Q: The target is the bacterial putative septation protein SpoVG: MEVTDVRVRKILTEGKMKAIVSVTLDNSFVIHDVKVVEGQNGLFVAMPSRKTPDGEYRDIAHPITASARELIQTAVLQAYAEAT

The starting nanobody is: ELQLVESGGGLVQAGGSLTVSCAASGFTLSDYYTGWSRQAPGKERELVAYILYEDYTNYEDTVKGRFTISRDNAKNTLYLQMNSLKPEDTAMYYCARLNSRDGDPSYWGQGTQVTVSG

Predicted starting complex, target first:
């Protein structure tokens, strides 16, 4: 699995949300609404989520291996750094 | 009902090791982002480690290499193994469920006290 494109859709200057991005995998699958967020431990790459009945947000698309998460996060943060 | 019950705290000598644990009920740990926060006297609560669905882990810089977060899904229990403890690690340690939108704590338990004497 390769990240074949990252597009920074919006850069935000207020609050904890810093960017909204789209990630394309293997030139074949796109994930929208991936976000760059300022968390307590620095920038956090948040997967798209929906609100559950208990009032929490749960990811609707996410990596299932640590290497896949690292691959996506590295690509997203690199694209964010280049766009700012 | 959601519960996070921390245990395993105590007094330990500087350079020592300690493992704290957190039993979760009312939800499955592996379905959420979870982690450990701590609050030292006179300081703000800080997130020191978290673990995501796929065992992706992250650590606050001052604990990196000394602390290890892990999860036992069969026991629905979260752990923090703390090695090479320093007096500045003295704090109340809280098990936390994290908000997936920003990775910050949204629920935590009553905490377990860890005291490191030098």
């Amino acid at each position: 699995m390769e990240v074949t494109d990252v597009r920074v859709r919006k850069i935000l200057t207020e609050g904890k949300m810093k960017a909204i991005v789209s990630v394309t995998l293997d030139n074949s699958f796109v994930i929208h609404d991936v976000k760059v967020v300022e968390g307590q431990n620095g920038l956090f790459v948040a997967m798209p989520s929906r609100k559950t009945p208990d009032g929490e947000y749960r990811d609707i698309a996410h990596p299932i291996t640590a290497s896949a998460r690292e691959l996506i996060q590295t690509a997203v943060l690199q694209a964010y750094a280049e766009a700012t | 009902e959601l519960q996070l019950v921390e245990s395993g705290g105590g007094l330990v000598q500087a350079g020592g090791s300690l493992t704290v644990s957190c039993a979760a009920s009312g939800f499955t740990l592996s379905d959420y982002y979870t982690g450990w926060s701590r609050q030292a006297p006179g300081k703000e609560r800080e997130l020191v480690a978290y673990i995501l669905y796929e065992d992706y882990t992250n650590y606050e810089d001052t604990v990196k290499g000394r602390f290890t977060i892990s999860r036992d899904n069969a026991k629905n229990t979260l752990y923090l193994q703390m090695n090479s403890l320093k007096p500045e690690d003295t704090a109340m340690y809280y098990c936390a469920r994290l908000n997936s939108r920003d990775g910050d704590p949204s629920y935590w338990g009553q905490g377990t006290q860890v005291t490191v004497s030098g």

A: All structures and outcomes here are computed predictions, with no experiment to confirm them.

Q: What does Ser100Trp do in the binder's CDR3?

A: Ser100, numbered sequentially along the chain, hydrogen-bonds to the backbone of target Tyr57. The mutant ranks far worse than the start and has no reliable placement. The indole may be too bulky here.

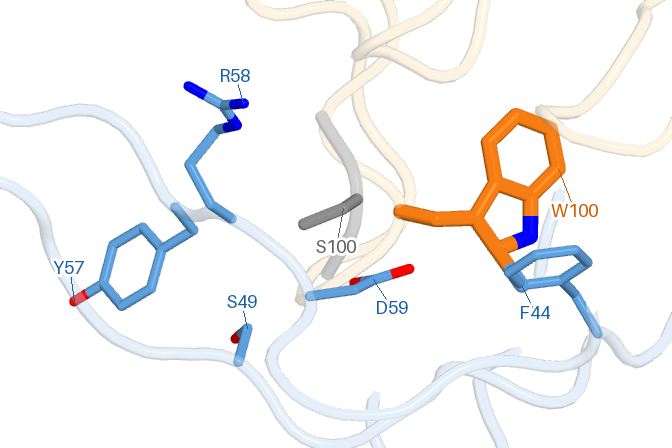
Ser100Trp near target Tyr57, Arg58 and Asp59, with the old side chain gray, the new one orange and target residues blue. Only one of the repeated predictions is pictured each time, with dashes for its possible hydrogen bonds; the discussion ignores those that don't recur across predictions.

Q: And Ser100Asp, at that same backbone contact?

A: Predicted binding is reduced. The binding geometry is uncertain, but a short carboxylate may sit poorly near target Asp59.

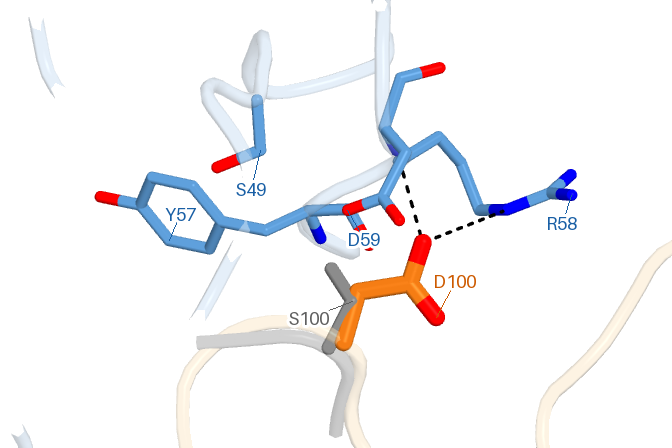
Ser100Asp beside target Tyr57, Arg58 and Asp59.

Q: What about Glu54Arg + Tyr56Lys in CDR2?

A: Glu54 lies against target Ile64 and Thr65 and salt-bridges Arg69. Tyr56 rests on that arginine and hydrogen-bonds to target Glu70 and Gln73. Computed binding goes down sharply, leaving no trustworthy arrangement. Two positive side chains plausibly repel Arg69.

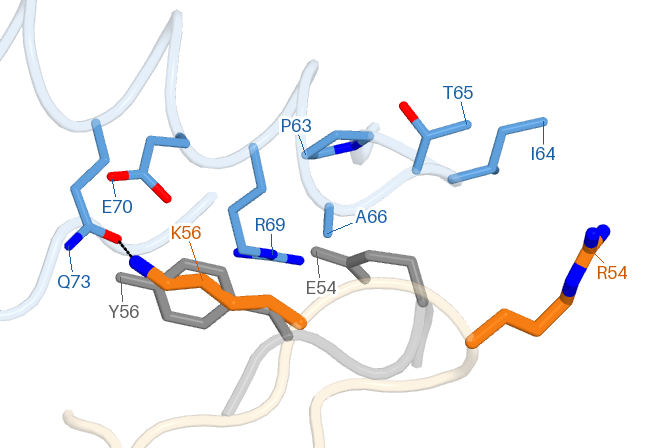
Glu54Arg + Tyr56Lys around target Arg69, Glu70 and Gln73.

Q: How does Asp102Gln + Tyr107Lys fare in CDR3?

A: Asp102 salt-bridges target Lys16, while Tyr107 has no consistent partner. This mutant is predicted to bind far worse and cannot be placed confidently. Losing the charge pair may matter, though either change could be responsible.

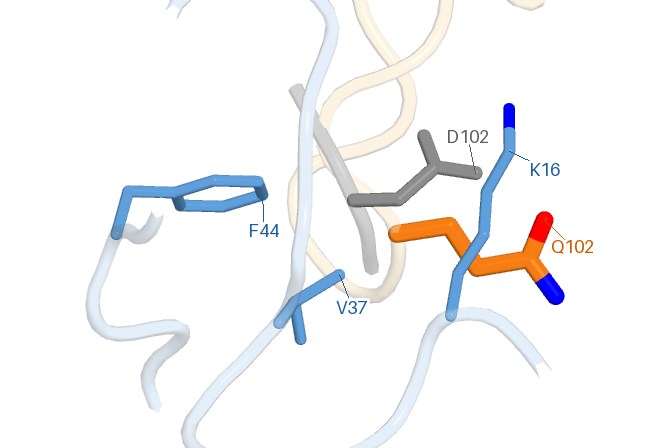
Asp102Gln near target Lys16, Val37 and Phe44.

Q: What happens with Arg101Asn?

A: Arg101 in CDR3 leans on target Tyr57. Predicted binding is essentially unchanged, so the start remains the working design. Asparagine keeps the contact, and binder Ser100 gains a hydrogen bond to target Asp59. The positive charge seems dispensable.

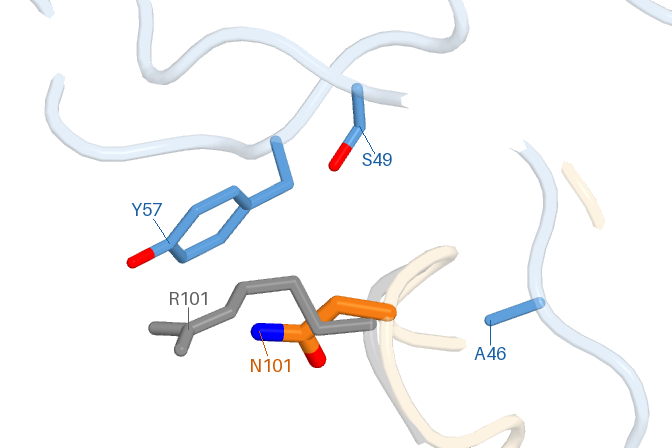
Arg101Asn beside target Tyr57.

Q: And Asn99Asp + Ser100Glu?

A: Asn99 has no lasting contact, and Ser100 bonds to the backbone of target Tyr57. The pair ranks better and becomes the working design. Glu100 salt-bridges target Arg58 and hydrogen-bonds to the backbone of target Asp59, despite their like charges. Binder Asp31 adds a backbone hydrogen bond to that arginine. Glutamate's reach probably helps, although Asp99, still without a partner, may contribute.

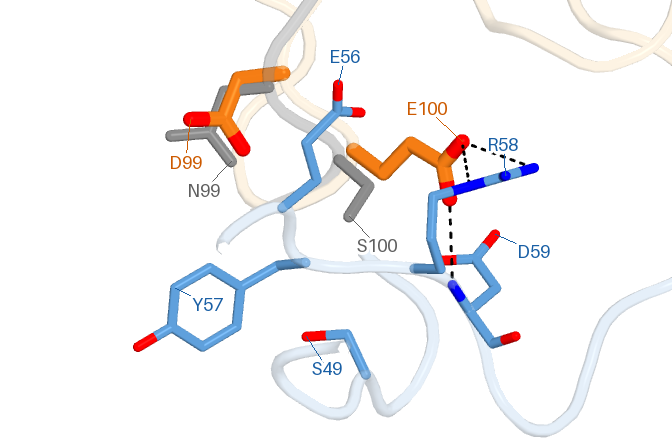
Asn99Asp + Ser100Glu near target Arg58 and Asp59.

Q: What does Arg97Lys + Asp102Ile do?

A: These CDR3 residues form salt bridges with target Glu56 and Lys16, respectively. Computed binding goes down. Lys97 keeps its bridge, while Ile102 meets target Val37 instead, apparently a poor exchange for a charge pair.

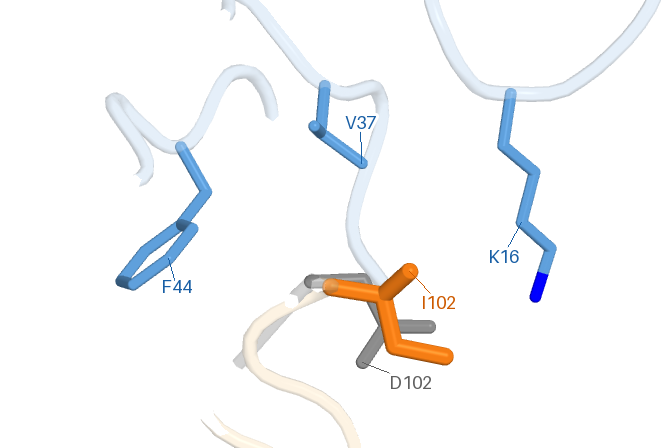
Asp102Ile with target Lys16 and Val37.

Q: What about Glu54Asp + Asp55Val in CDR2?

A: Glu54 contacts target Ile64, Thr65 and Arg69, and Asp55 grazes target Ala66. The mutant ranks worse. Val55 takes over the Ile64 and Thr65 contacts, but Asp54 holds nothing steadily, perhaps being too short to bridge to Arg69.

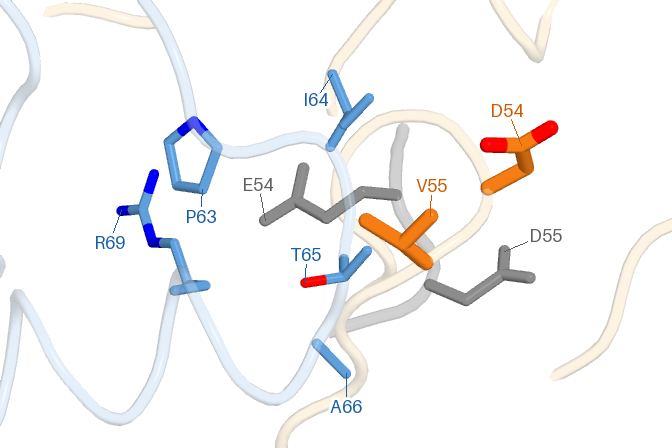
Glu54Asp + Asp55Val near target Ile64, Thr65 and Arg69.

Q: How does Asn58Arg + Gly103Leu compare?

A: Asn58 in CDR2 brushes target Asn41, and Gly103 in CDR3 scarcely reaches target Phe44. Predicted binding is improved, and both changes are kept. Leu103 nestles against Phe44, while binder Arg58 only skims target Gln73. Elsewhere, binder Leu47 gains a backbone hydrogen bond to target Asn41, and binder Tyr33 and Asp104 lose hydrogen bonds. Covering the aromatic ring is a plausible benefit, but neither change is tested alone.

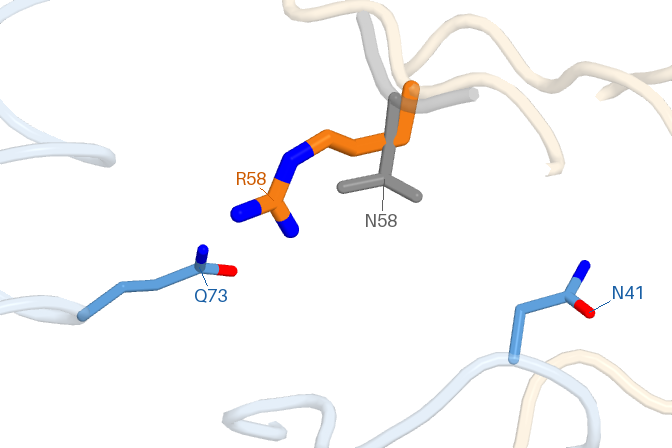
Asn58Arg with target Asn41 and Gln73.

Q: And Leu52Lys + Asp102Thr?

A: Leu52 in CDR2 sits against target Arg69, and Asp102 pairs with target Lys16. This ranks far worse than the working design, with no dependable binding geometry. It likely adds repulsion at Arg69 while removing attraction at Lys16.

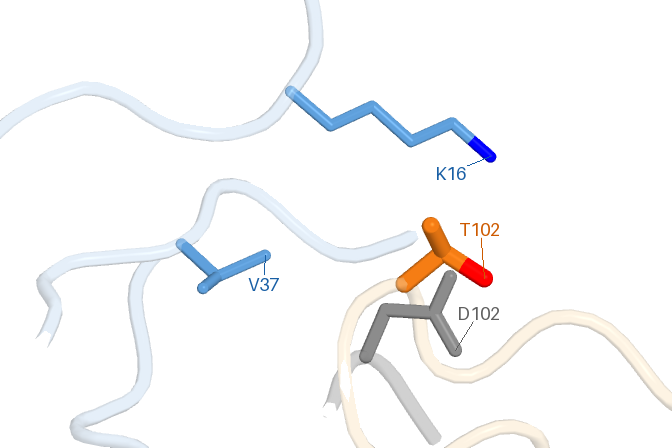
Asp102Thr near target Lys16 and Val37.

Q: What comes of Tyr50Phe + Glu100Asp?

A: Tyr50 in CDR2 lightly touches target Phe44, and Glu100 engages target Arg58 and Asp59. Predicted binding is greatly reduced. Yet Phe50 rests on Phe44, and Asp100 keeps glutamate's contacts. Among other shifts, binder Asp102 loses its bridge to target Lys16, but the contacts do not clearly explain so large a drop.

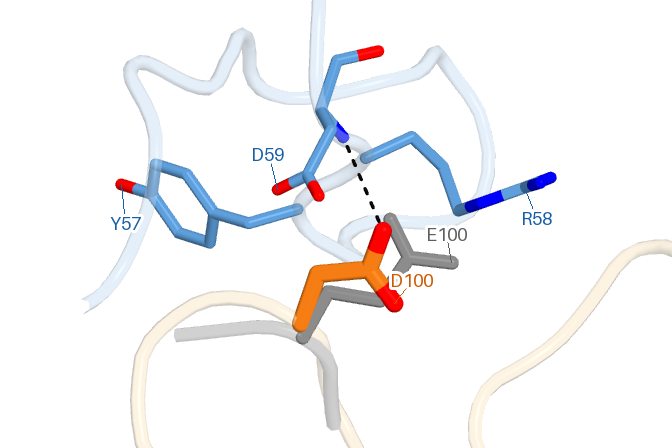
Glu100Asp beside target Arg58 and Asp59.

Q: What about Arg101His?

A: Arg101 still lies against target Tyr57. The mutant is predicted to bind worse. Histidine touches the same tyrosine, as asparagine does, so the contacts leave this unexplained.

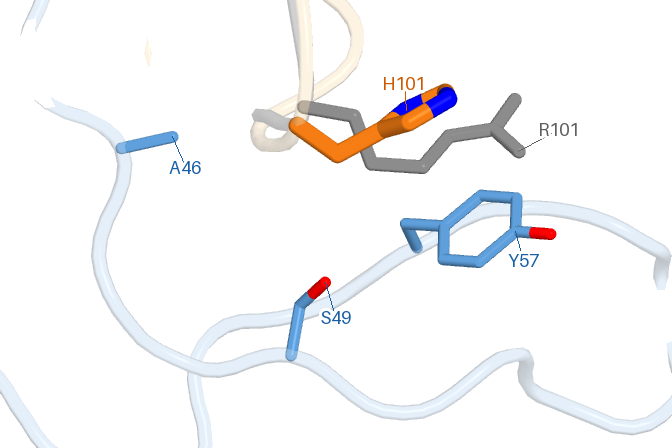
Arg101His near target Ala46, Ser49 and Tyr57.

Q: How does Tyr53Leu fare?

A: Tyr53 in CDR2 spans target Asp59 and His62. Computed binding goes down. Leucine keeps only His62, and binder Tyr33 leaves target Phe44 while gaining a hydrogen bond to target Arg69. The broader ring probably fills this space better.

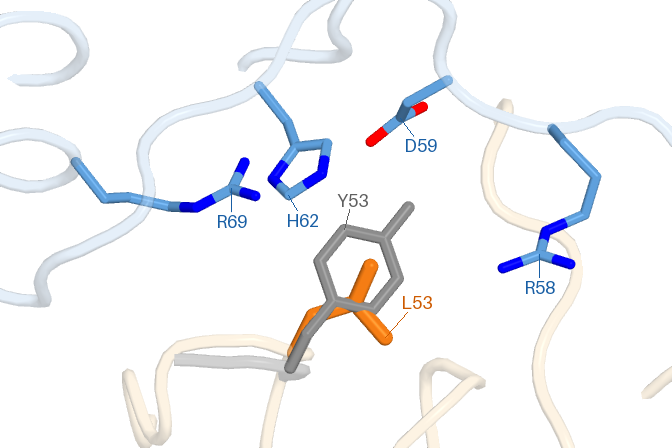
Tyr53Leu with target Asp59 and His62.

Q: And Ser106Leu?

A: Ser106 in CDR3 has no regular target contact. The mutant ranks better and is carried forward. Leucine only grazes target Glu56, which hardly explains the gain; an effect on loop shape is possible.

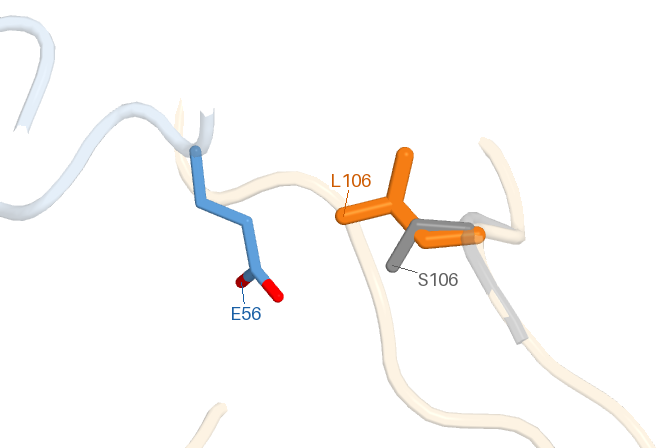
Ser106Leu near target Glu56.

Q: What does Glu100Arg + Asp102Gln do?

A: These acids pair with target Arg58 and Lys16, respectively. Computed binding goes down steeply. Both bridges vanish: Arg100 bonds to the backbone of target Tyr57 but brings positive charge beside target Arg58, and Gln102 meets target Val37. Lost charge complementarity is the likely cause.

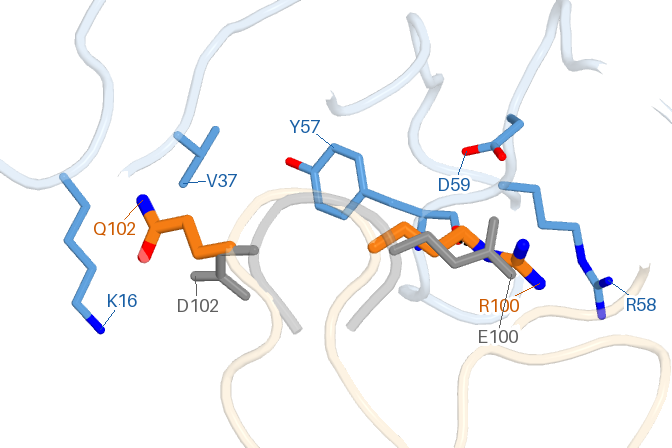
Glu100Arg + Asp102Gln with target Lys16, Val37, Tyr57 and Arg58.

Q: What about Tyr56Phe + Tyr59Arg in CDR2?

A: Tyr56 lies along the target helix, hydrogen-bonding to Glu70 and Gln73, while Tyr59 just reaches target Asn41. Predicted binding is reduced. Phe56 stays on the helix without those bonds, and Arg59 finds no stable partner. The missing hydroxyl may account for the loss.

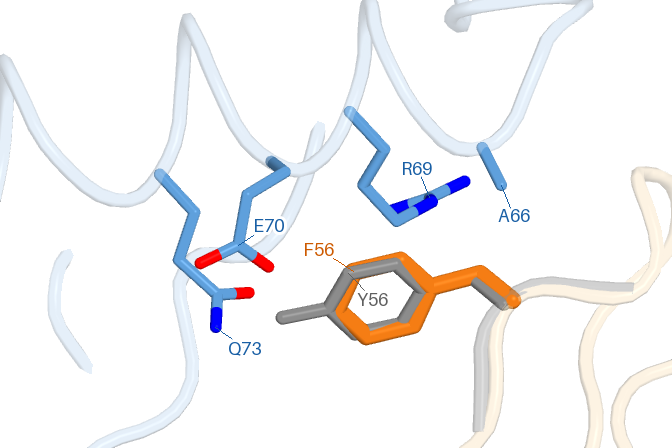
Tyr56Phe beside target Ala66, Arg69, Glu70 and Gln73.

Q: Which design ranks best overall?

A: The one carrying Asn58Arg + Asn99Asp + Ser100Glu + Gly103Leu + Ser106Leu. It is predicted to bind far better than the start, with a moderately confident interface in which binder Arg58 now salt-bridges target Glu70.

Its sequence is: ELQLVESGGGLVQAGGSLTVSCAASGFTLSDYYTGWSRQAPGKERELVAYILYEDYTRYEDTVKGRFTISRDNAKNTLYLQMNSLKPEDTAMYYCARLDERDLDPLYWGQGTQVTVSG

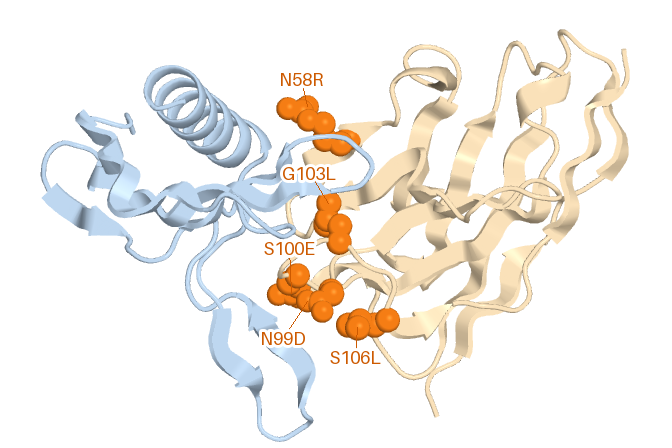
The final complex, with the target pale blue, the binder pale orange and side chains that differ from the start as orange spheres.

Q: What does this target want from a binder?

A: The predictions favor acids facing its positive residues: binder Glu54 at target Arg69, Glu100 at target Arg58, and Asp102 and Asp104 at target Lys16. Binder arginines at 58 and 97 complement target Glu70 and Glu56.

They also favor Leu103 alongside Tyr33 against target Phe44, Tyr53 across target Asp59 and His62, and Leu52 and a hydroxyl-bearing Tyr56 on the target helix. Leucine at 106 helps for unclear reasons, and position 101 accepts asparagine better than histidine.

They disfavor positive side chains at binder positions 52, 54, 56 and 100, shorter acids at 54 and 100, tryptophan at 100, and neutral residues at 102. Many of these preferences come from paired changes, so each residue's share remains an inference.